# Worked Replacements on a Nanobody Against Structural Protein P5

A binder for this site has to satisfy two kinds of surface at once. Helices offer small greasy patches of alanine, valine and methionine, while histidine, aspartate, asparagine and arginine stand close by and reward polarity or the right charge. Which binder positions should be greasy, which polar, and how much room does each have?

The target is Structural protein P5 from Rikenellaceae, and the sequence shown may be only one domain of it. The binder is a nanobody, a single antibody domain whose three CDR loops usually do most of the binding. Residues are numbered sequentially along each chain, not by an antibody scheme.

Target sequence: MSRGLDNNNPGNIRRSKVNYKGELHPSNDAAFKQFTSIEWGYRAMFILLDVYQRKYGLNTLRGMISRYAPPVENATDAYVHAVSDMTGIYPDEIIDTRDESTMVPMVAAMSRVENGVAASLADVRRGWALTGFDV

Starting nanobody: QVQLVESGGGLVQAGGSLRLSCVVSGSITDIKATGWYRQAPGKQRELVAAIFSSGFKHYVDSVKGRFTISKDNAKKTVYLQMNSLKPEDTADYFCNLSLTPLEEGEVWGQGTQVTVSS

Everything here is computed: a structure prediction model supplies both the poses and the interface score behind each verdict, and no assay has tested them.

In the starting model, binder residues Phe52 and Phe56, both in CDR2, cover a greasy patch that includes target residues Ala78 and Val113. Nearby, binder His58 hydrogen-bonds to target His81, and binder Lys64 forms a salt bridge with target Asp85. Each round below tests replacements on the incumbent, the best design so far.

## Phenylalanine in place of Lys32, tyrosine in place of His58

What happens when CDR1 trades a charge for a ring at position 32, and CDR2 trades one ring for another at position 58? The pair ranks higher than the starting design and becomes the incumbent. Lys32 only grazes target Ala69, whereas Phe32 lies against Pro70, Ala75 and Tyr79. Tyr58 keeps His81 and Ala82 and exchanges the hydrogen bond to His81 for one to Asp85. A likely reason is that aromatic side chains suit these mostly greasy neighbors, though the two effects can't be separated.

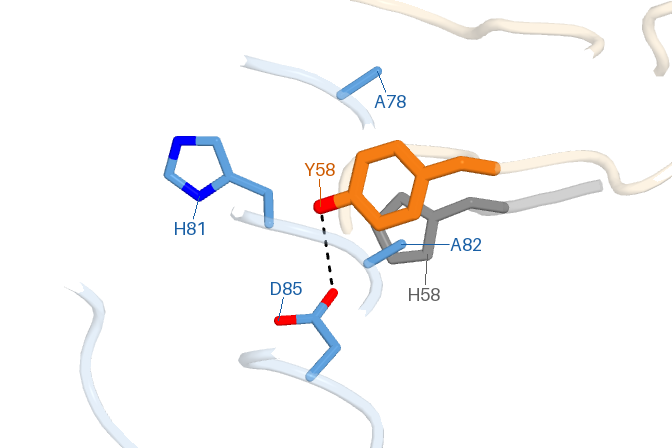
Tyrosine in place of His58, with the old side chain gray, the new one orange and target residues Ala78, His81, Ala82 and Asp85 blue. Here and below, any dashes link polar atoms that lie close in one sampled model; some don't hold up in repeat predictions, and the text doesn't count them.

## Arginine in place of Tyr58, leucine in place of Pro101

Asp85 is acidic, so could arginine at position 58 serve better than tyrosine, with leucine replacing Pro101 in CDR3? The pair scores far below the incumbent, which stays. Tyr58 had been touching His81 and Ala82 and hydrogen-bonding to Asp85, and Pro101 had been resting on Pro70. With both replaced, the model no longer settles on a way to dock the binder, so there are no reliable new contacts to read. Losing the aromatic ring may contribute, but either replacement could be responsible.

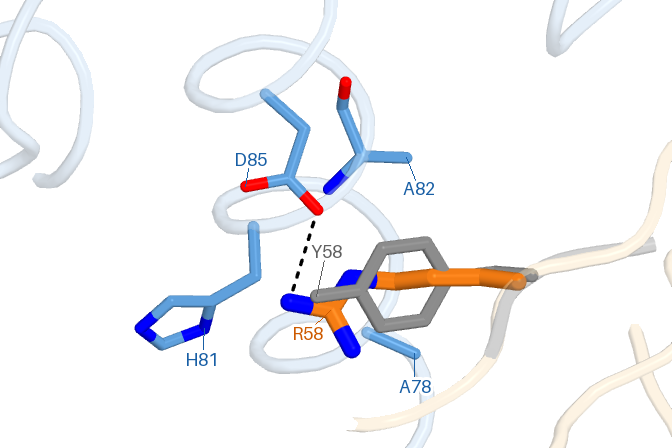
Arginine in place of Tyr58, shown with target residues Ala78, His81, Ala82 and Asp85.

## Threonine in place of Ser54, tryptophan in place of Phe56

Can CDR2 take slightly more bulk at position 54 and a larger ring at position 56? This pair is predicted to be strongly deleterious, and the incumbent stays. Ser54 hydrogen-bonds to the backbone of target Val113 and touches Asn115; Phe56 nestles among Ala82, Met86, Arg112 and Val113. Neither set of contacts can be traced in the variant, whose docking is uncertain. Both replacements add size, so crowding is a reasonable suspicion, but not one that can be pinned on either residue.

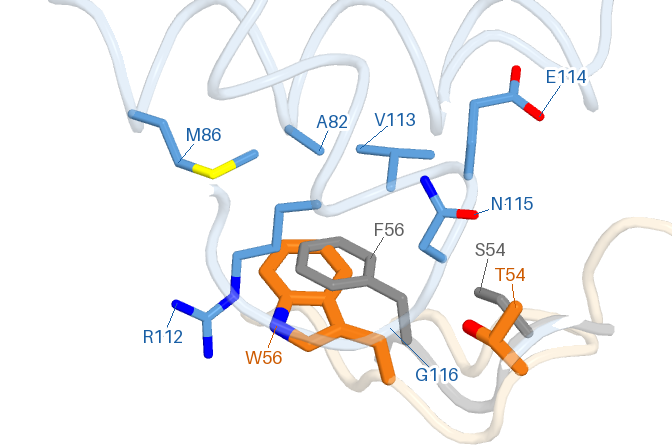
Tryptophan in place of Phe56 and threonine in place of Ser54, shown with target residues Ala82, Met86, Arg112, Val113, Glu114, Asn115 and Gly116.

## Arginine in place of Gly105

What does a long, positively charged side chain do at position 105 in CDR3, where glycine has none? By the model, the new design is more likely to bind, and it becomes the incumbent. The contacts don't explain why: Gly105 sits at the margin of target Val72, and so does Arg105. As the only replacement in the round, though, it earns the predicted gain by itself.

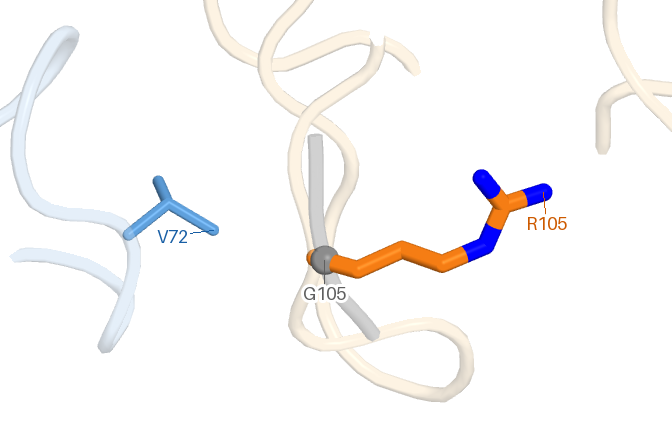
Arginine in place of Gly105, shown with target residue Val72.

## Methionine in place of Phe52

Methionine is greasy and flexible; can it stand in for the ring of Phe52 in CDR2? It ranks lower, so the incumbent keeps its phenylalanine. Phe52 rests on target Ala78, Tyr79 and Val113, while Met52 holds on to Ala78 and Val113 but loses Tyr79. The drop probably reflects that lost contact, which a flat aromatic side chain can make with a tyrosine more readily than methionine does here.

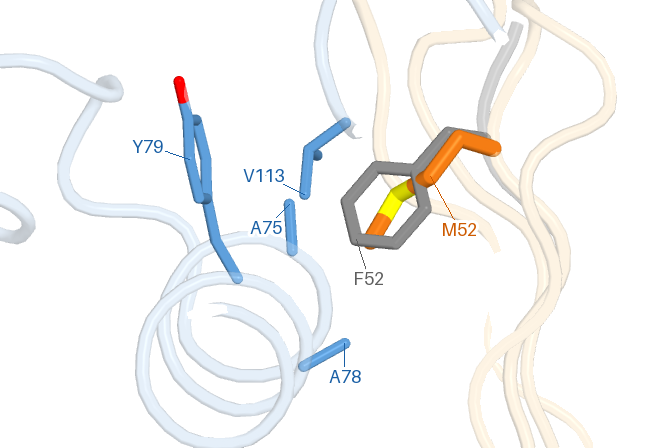
Methionine in place of Phe52, shown with target residues Ala75, Ala78, Tyr79 and Val113.

## Proline in place of Tyr58, aspartate in place of Asn96

Suppose position 58 receives a compact, rigid proline while Asn96 in CDR3 gains a negative charge. Does the interface hold? The pair falls far below the incumbent, which is retained. Tyr58 had been covering His81 and Ala82, and Asn96 had been only at the edge of target Asn74. The model finds no dependable docking for the variant. Proline can't replace the reach of tyrosine or its hydroxyl, a plausible part of the loss, but the aspartate was changed at the same time.

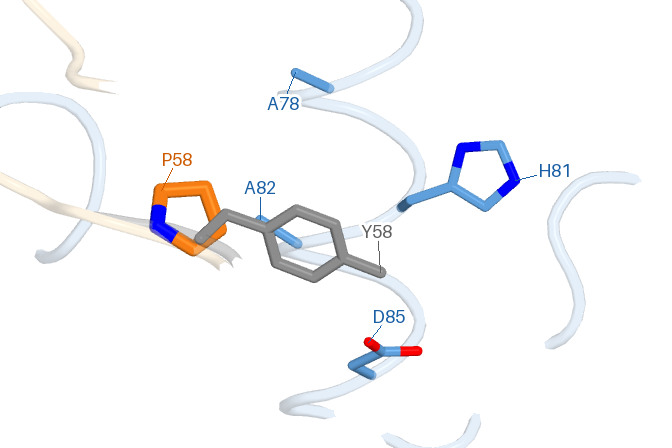
Proline in place of Tyr58, with the variant laid onto the earlier design's pose and target residues Ala78, His81, Ala82 and Asp85 shown.

## Leucine in place of Phe32, tryptophan in place of Phe52

Is any greasy side chain enough at position 32, and will a bigger ring do at position 52? Together these replacements are predicted to weaken binding, and the incumbent stands. Phe32 touches Pro70, Ala75 and Tyr79; Leu32 keeps no steady contact with the target. Trp52, by contrast, still reaches Ala78, Tyr79 and Val113, just as Phe52 does. The visible loss is therefore at position 32, perhaps because leucine is smaller, although a cost from the tryptophan can't be excluded.

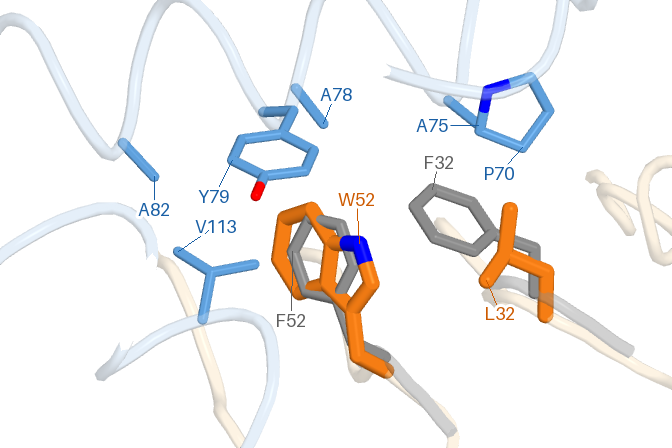
Tryptophan in place of Phe52 and leucine in place of Phe32, shown with target residues Pro70, Ala75, Ala78, Tyr79, Ala82 and Val113.

## Serine in place of Tyr58, glycine in place of Arg105

Can a small polar residue do the work of Tyr58 while position 105 returns to glycine? The answer by the model is no: the pair scores below the incumbent, which remains. Tyr58 lies across His81 and Ala82, but Ser58 just skims them and Ala78. Position 105 stays at the fringe of Val72 either way. Serine offers much less surface, which fits the result, and undoing the earlier arginine replacement may add to it.

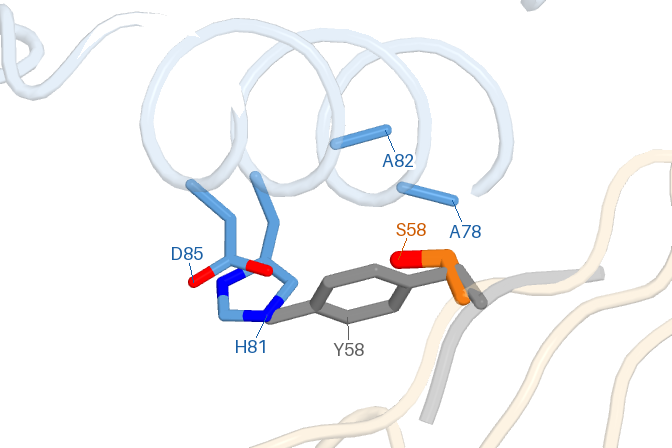
Serine in place of Tyr58, shown with target residues Ala78, His81, Ala82 and Asp85.

## Alanine in place of Lys57, glutamate in place of Pro101

Now a positive charge leaves CDR2 at position 57, and a negative one enters CDR3 at position 101. Do these changes help? They are predicted to be beneficial, and both are carried into the new incumbent. Neither Lys57 nor Ala57 has a steady target contact. Pro101 leans on target Arg14, while Glu101 forms a salt bridge with it. That pairing of opposite charges is the likeliest reason for the gain, though the alanine might also matter.

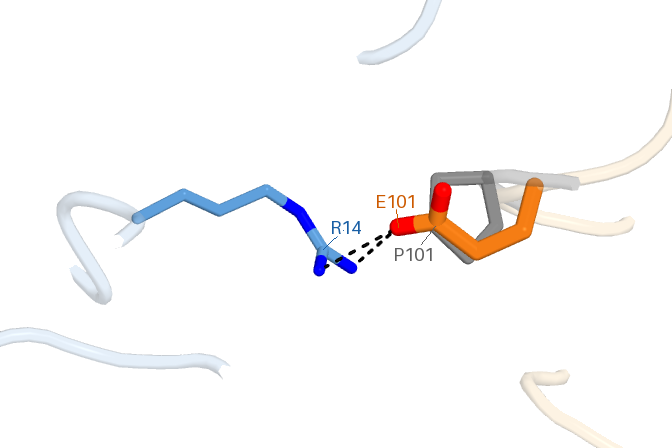
Glutamate in place of Pro101, shown with target residue Arg14.

## Proline in place of Tyr58, isoleucine in place of Leu99

Does proline fare any differently at position 58 when its partner is a mild change, isoleucine for Leu99 in CDR3? The design ranks far lower, and the incumbent is unchanged. Tyr58 touches His81 and Ala82 and hydrogen-bonds to Asp85, whereas Leu99 makes only marginal contact with Val72. The predicted docking again becomes unreliable. Since Leu99 contributes little direct contact, losing the tyrosine is the more likely cause, but not a proven one.

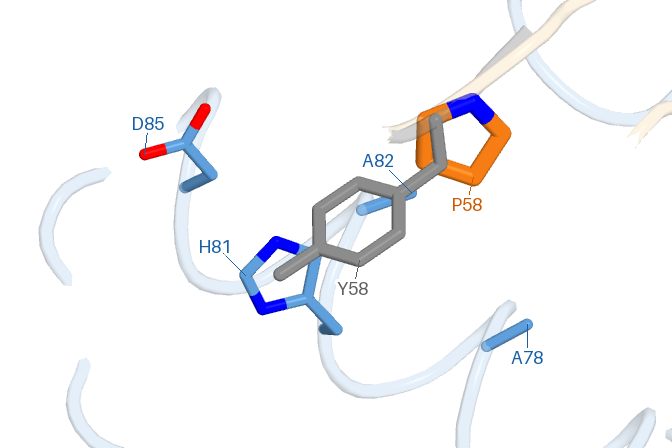
Proline in place of Tyr58, shown with target residues Ala78, His81, Ala82 and Asp85.

## Valine in place of Phe52, phenylalanine in place of Arg105

What if position 52 shrinks to valine while position 105 swaps its charge for a ring? The pair is predicted to be severely deleterious, leaving the incumbent in place. The binder now docks differently: Val52 sits against target Leu130 instead of Ala78, Tyr79 and Val113, and Phe105 has no lasting contact. Valine may be too small to hold the original patch, but the shifted pose reflects both replacements together.

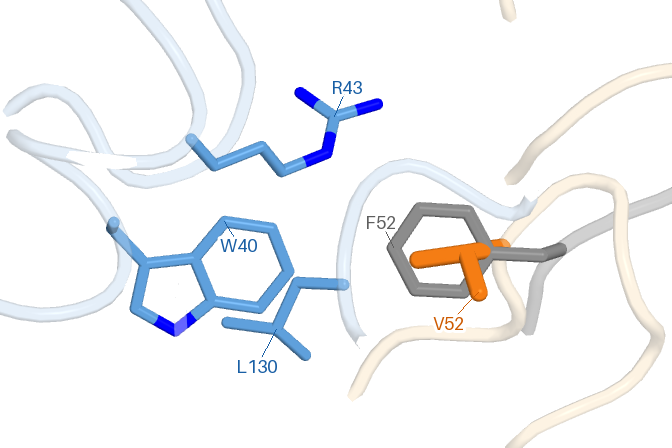
Valine in place of Phe52, with the old binder laid onto the new pose and target residues Trp40, Arg43 and Leu130 shown.

## Alanine in place of Ser98, proline in place of Glu103

Two CDR3 positions change at once: Ser98 loses its hydroxyl, and Glu103 gives up its charge for a rigid proline. How does the loop respond? The design ranks far higher and becomes the incumbent. Ala98 touches Val72 just as Ser98 did, and position 103 has no steady contact before or after. Elsewhere, binder Glu106 gains contact with target Asn74 and a hydrogen bond to its backbone. The loop may present Glu106 better, but which replacement is responsible remains open.

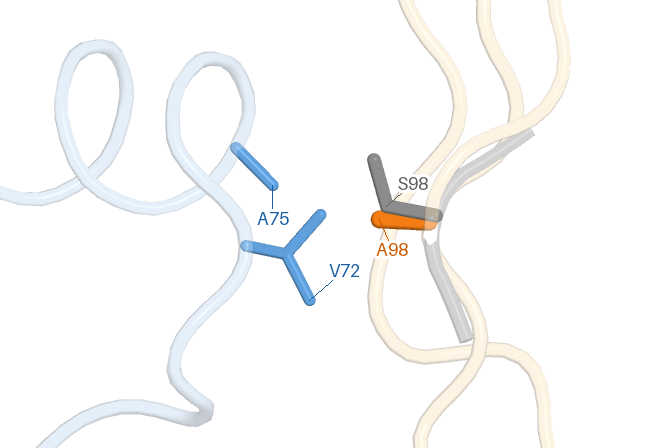
Alanine in place of Ser98, shown with target residues Val72 and Ala75.

## Lysine in place of Ala50, arginine in place of Tyr58

Can CDR2 accommodate two new positive charges, at positions 50 and 58? The model judges this design much less likely to bind, so the incumbent stays. Ala50 sits just within reach of target Ala78, and Tyr58 contacts His81, Ala82 and Asp85, with a hydrogen bond to the last. No trustworthy arrangement survives the changes. A long charged lysine is a poor match for the greasy surroundings of Ala78, and the tyrosine is lost as well; either could be at fault.

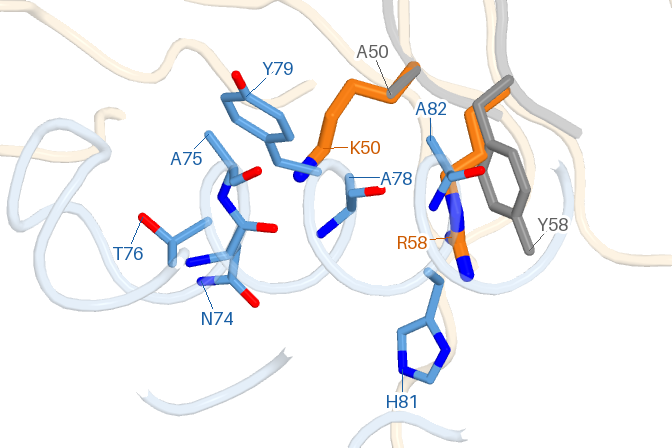
Arginine in place of Tyr58 and lysine in place of Ala50, with the variant laid onto the earlier design's pose and target residues Asn74, Ala75, Thr76, Ala78, Tyr79, His81 and Ala82 shown.

## Lysine in place of Tyr58, methionine in place of Leu99

If lysine at position 58 can pair with Asp85, does that make up for the missing ring, with methionine in place of Leu99? The pair ranks lower, and the incumbent holds. Lys58 does form a salt bridge with Asp85 and still touches His81 and Ala82. However, binder Lys64 loses its own salt bridge with Asp85, so one charge pairing seems merely to replace another. Met99, like Leu99, stays on the periphery of Val72.

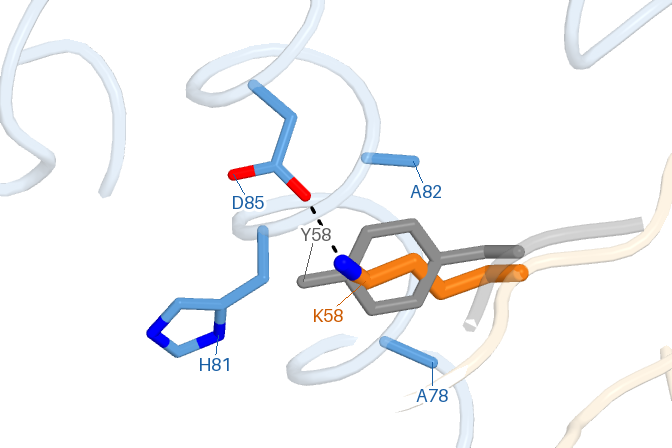
Lysine in place of Tyr58, shown with target residues Ala78, His81, Ala82 and Asp85.

## Leucine in place of Phe56, phenylalanine in place of Tyr59

Does position 56 need a ring, or just grease, when Tyr59 also loses its hydroxyl? The pair scores far below the incumbent, which survives. Phe56 contacts Met86, Arg112 and Val113; Leu56 keeps the last two but loses Met86. Tyr59 had only brushed Asp85, and Phe59 doesn't reach the target steadily. Phe52 picks up Ala82, yet the score still falls. Leucine's smaller reach is a plausible reason, with some doubt left by the second replacement.

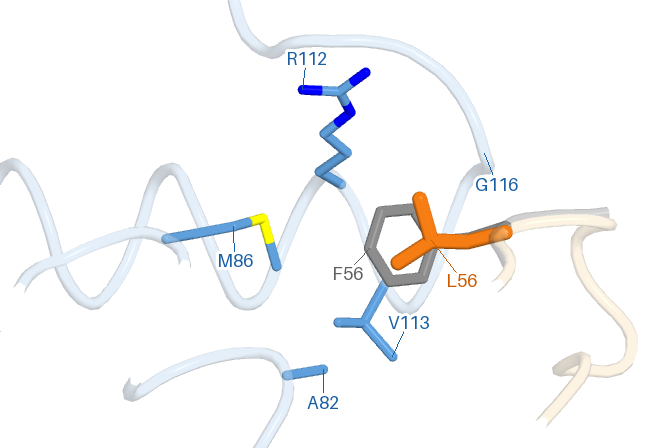
Leucine in place of Phe56, shown with target residues Ala82, Met86, Arg112, Val113 and Gly116.

## Aspartate in place of Phe56, lysine in place of Arg105

Target Arg112 is positively charged, so might aspartate at position 56 attract it, while lysine preserves the charge at position 105? This design is predicted to bind far more weakly, and the incumbent remains. Phe56 had been seated on Met86, Arg112 and Val113, and the variant has no settled docking in which to look for an attraction. A charged side chain is poorly suited to greasy Met86 and Val113, the probable main problem, though Lys105 changed too.

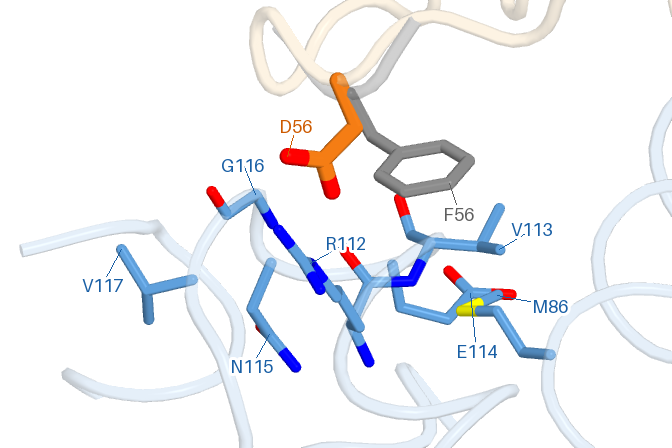
Aspartate in place of Phe56, with the variant laid onto the earlier design's pose and target residues Met86, Arg112, Val113, Glu114, Asn115, Gly116 and Val117 shown.

## The final design

The overall best is the design carrying Phe32, Tyr58, Arg105, Ala57, Glu101, Ala98 and Pro103. It ranks far above the starting design, and its predicted interface is confident.

Final nanobody: QVQLVESGGGLVQAGGSLRLSCVVSGSITDIFATGWYRQAPGKQRELVAAIFSSGFAYYVDSVKGRFTISKDNAKKTVYLQMNSLKPEDTADYFCNLALTELPEREVWGQGTQVTVSS

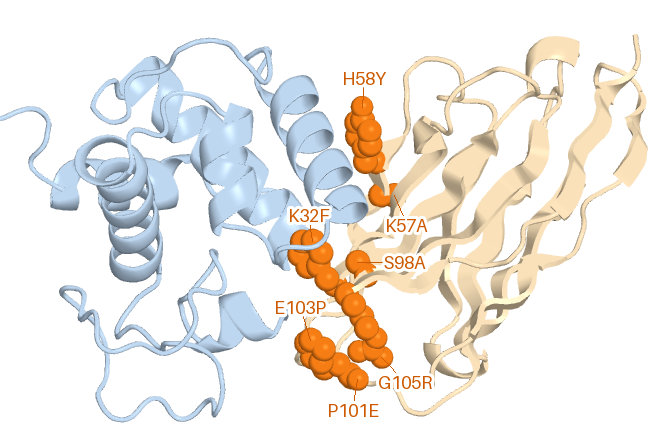
The whole final complex, with the target pale blue, the binder pale orange and the side chains that differ from the start shown as orange spheres.

## What this target wants from a binder

The predictions favor an aromatic core. Phenylalanine at binder position 52 suits Ala78, Tyr79 and Val113: methionine alone ranks lower, and the designs with tryptophan or valine also lose, though each carries a second change. Phenylalanine at position 56 suits Met86, Arg112 and Val113; designs with tryptophan, leucine or aspartate there all fall far behind, again in pairs. Phenylalanine at position 32 is favored over leucine with similar caution.

Position 58 favors tyrosine, which combines a ring for His81 and Ala82 with a hydrogen bond to Asp85. Arginine, proline, serine and lysine all appear there only in losing pairs. Lysine is instructive: a new salt bridge gains little if it displaces Lys64 from the same aspartate.

In CDR3, arginine at position 105 is favored over glycine for reasons the contacts don't show. Glutamate at position 101 can pair with Arg14, and alanine at 98 with proline at 103 accompanies a better-placed Glu106 beside Asn74, but these gains came in pairs. The predictions advise against shrinking the aromatic residues, putting charge into the greasy patch, or assuming that an attractive charge pairing will repay a lost ring.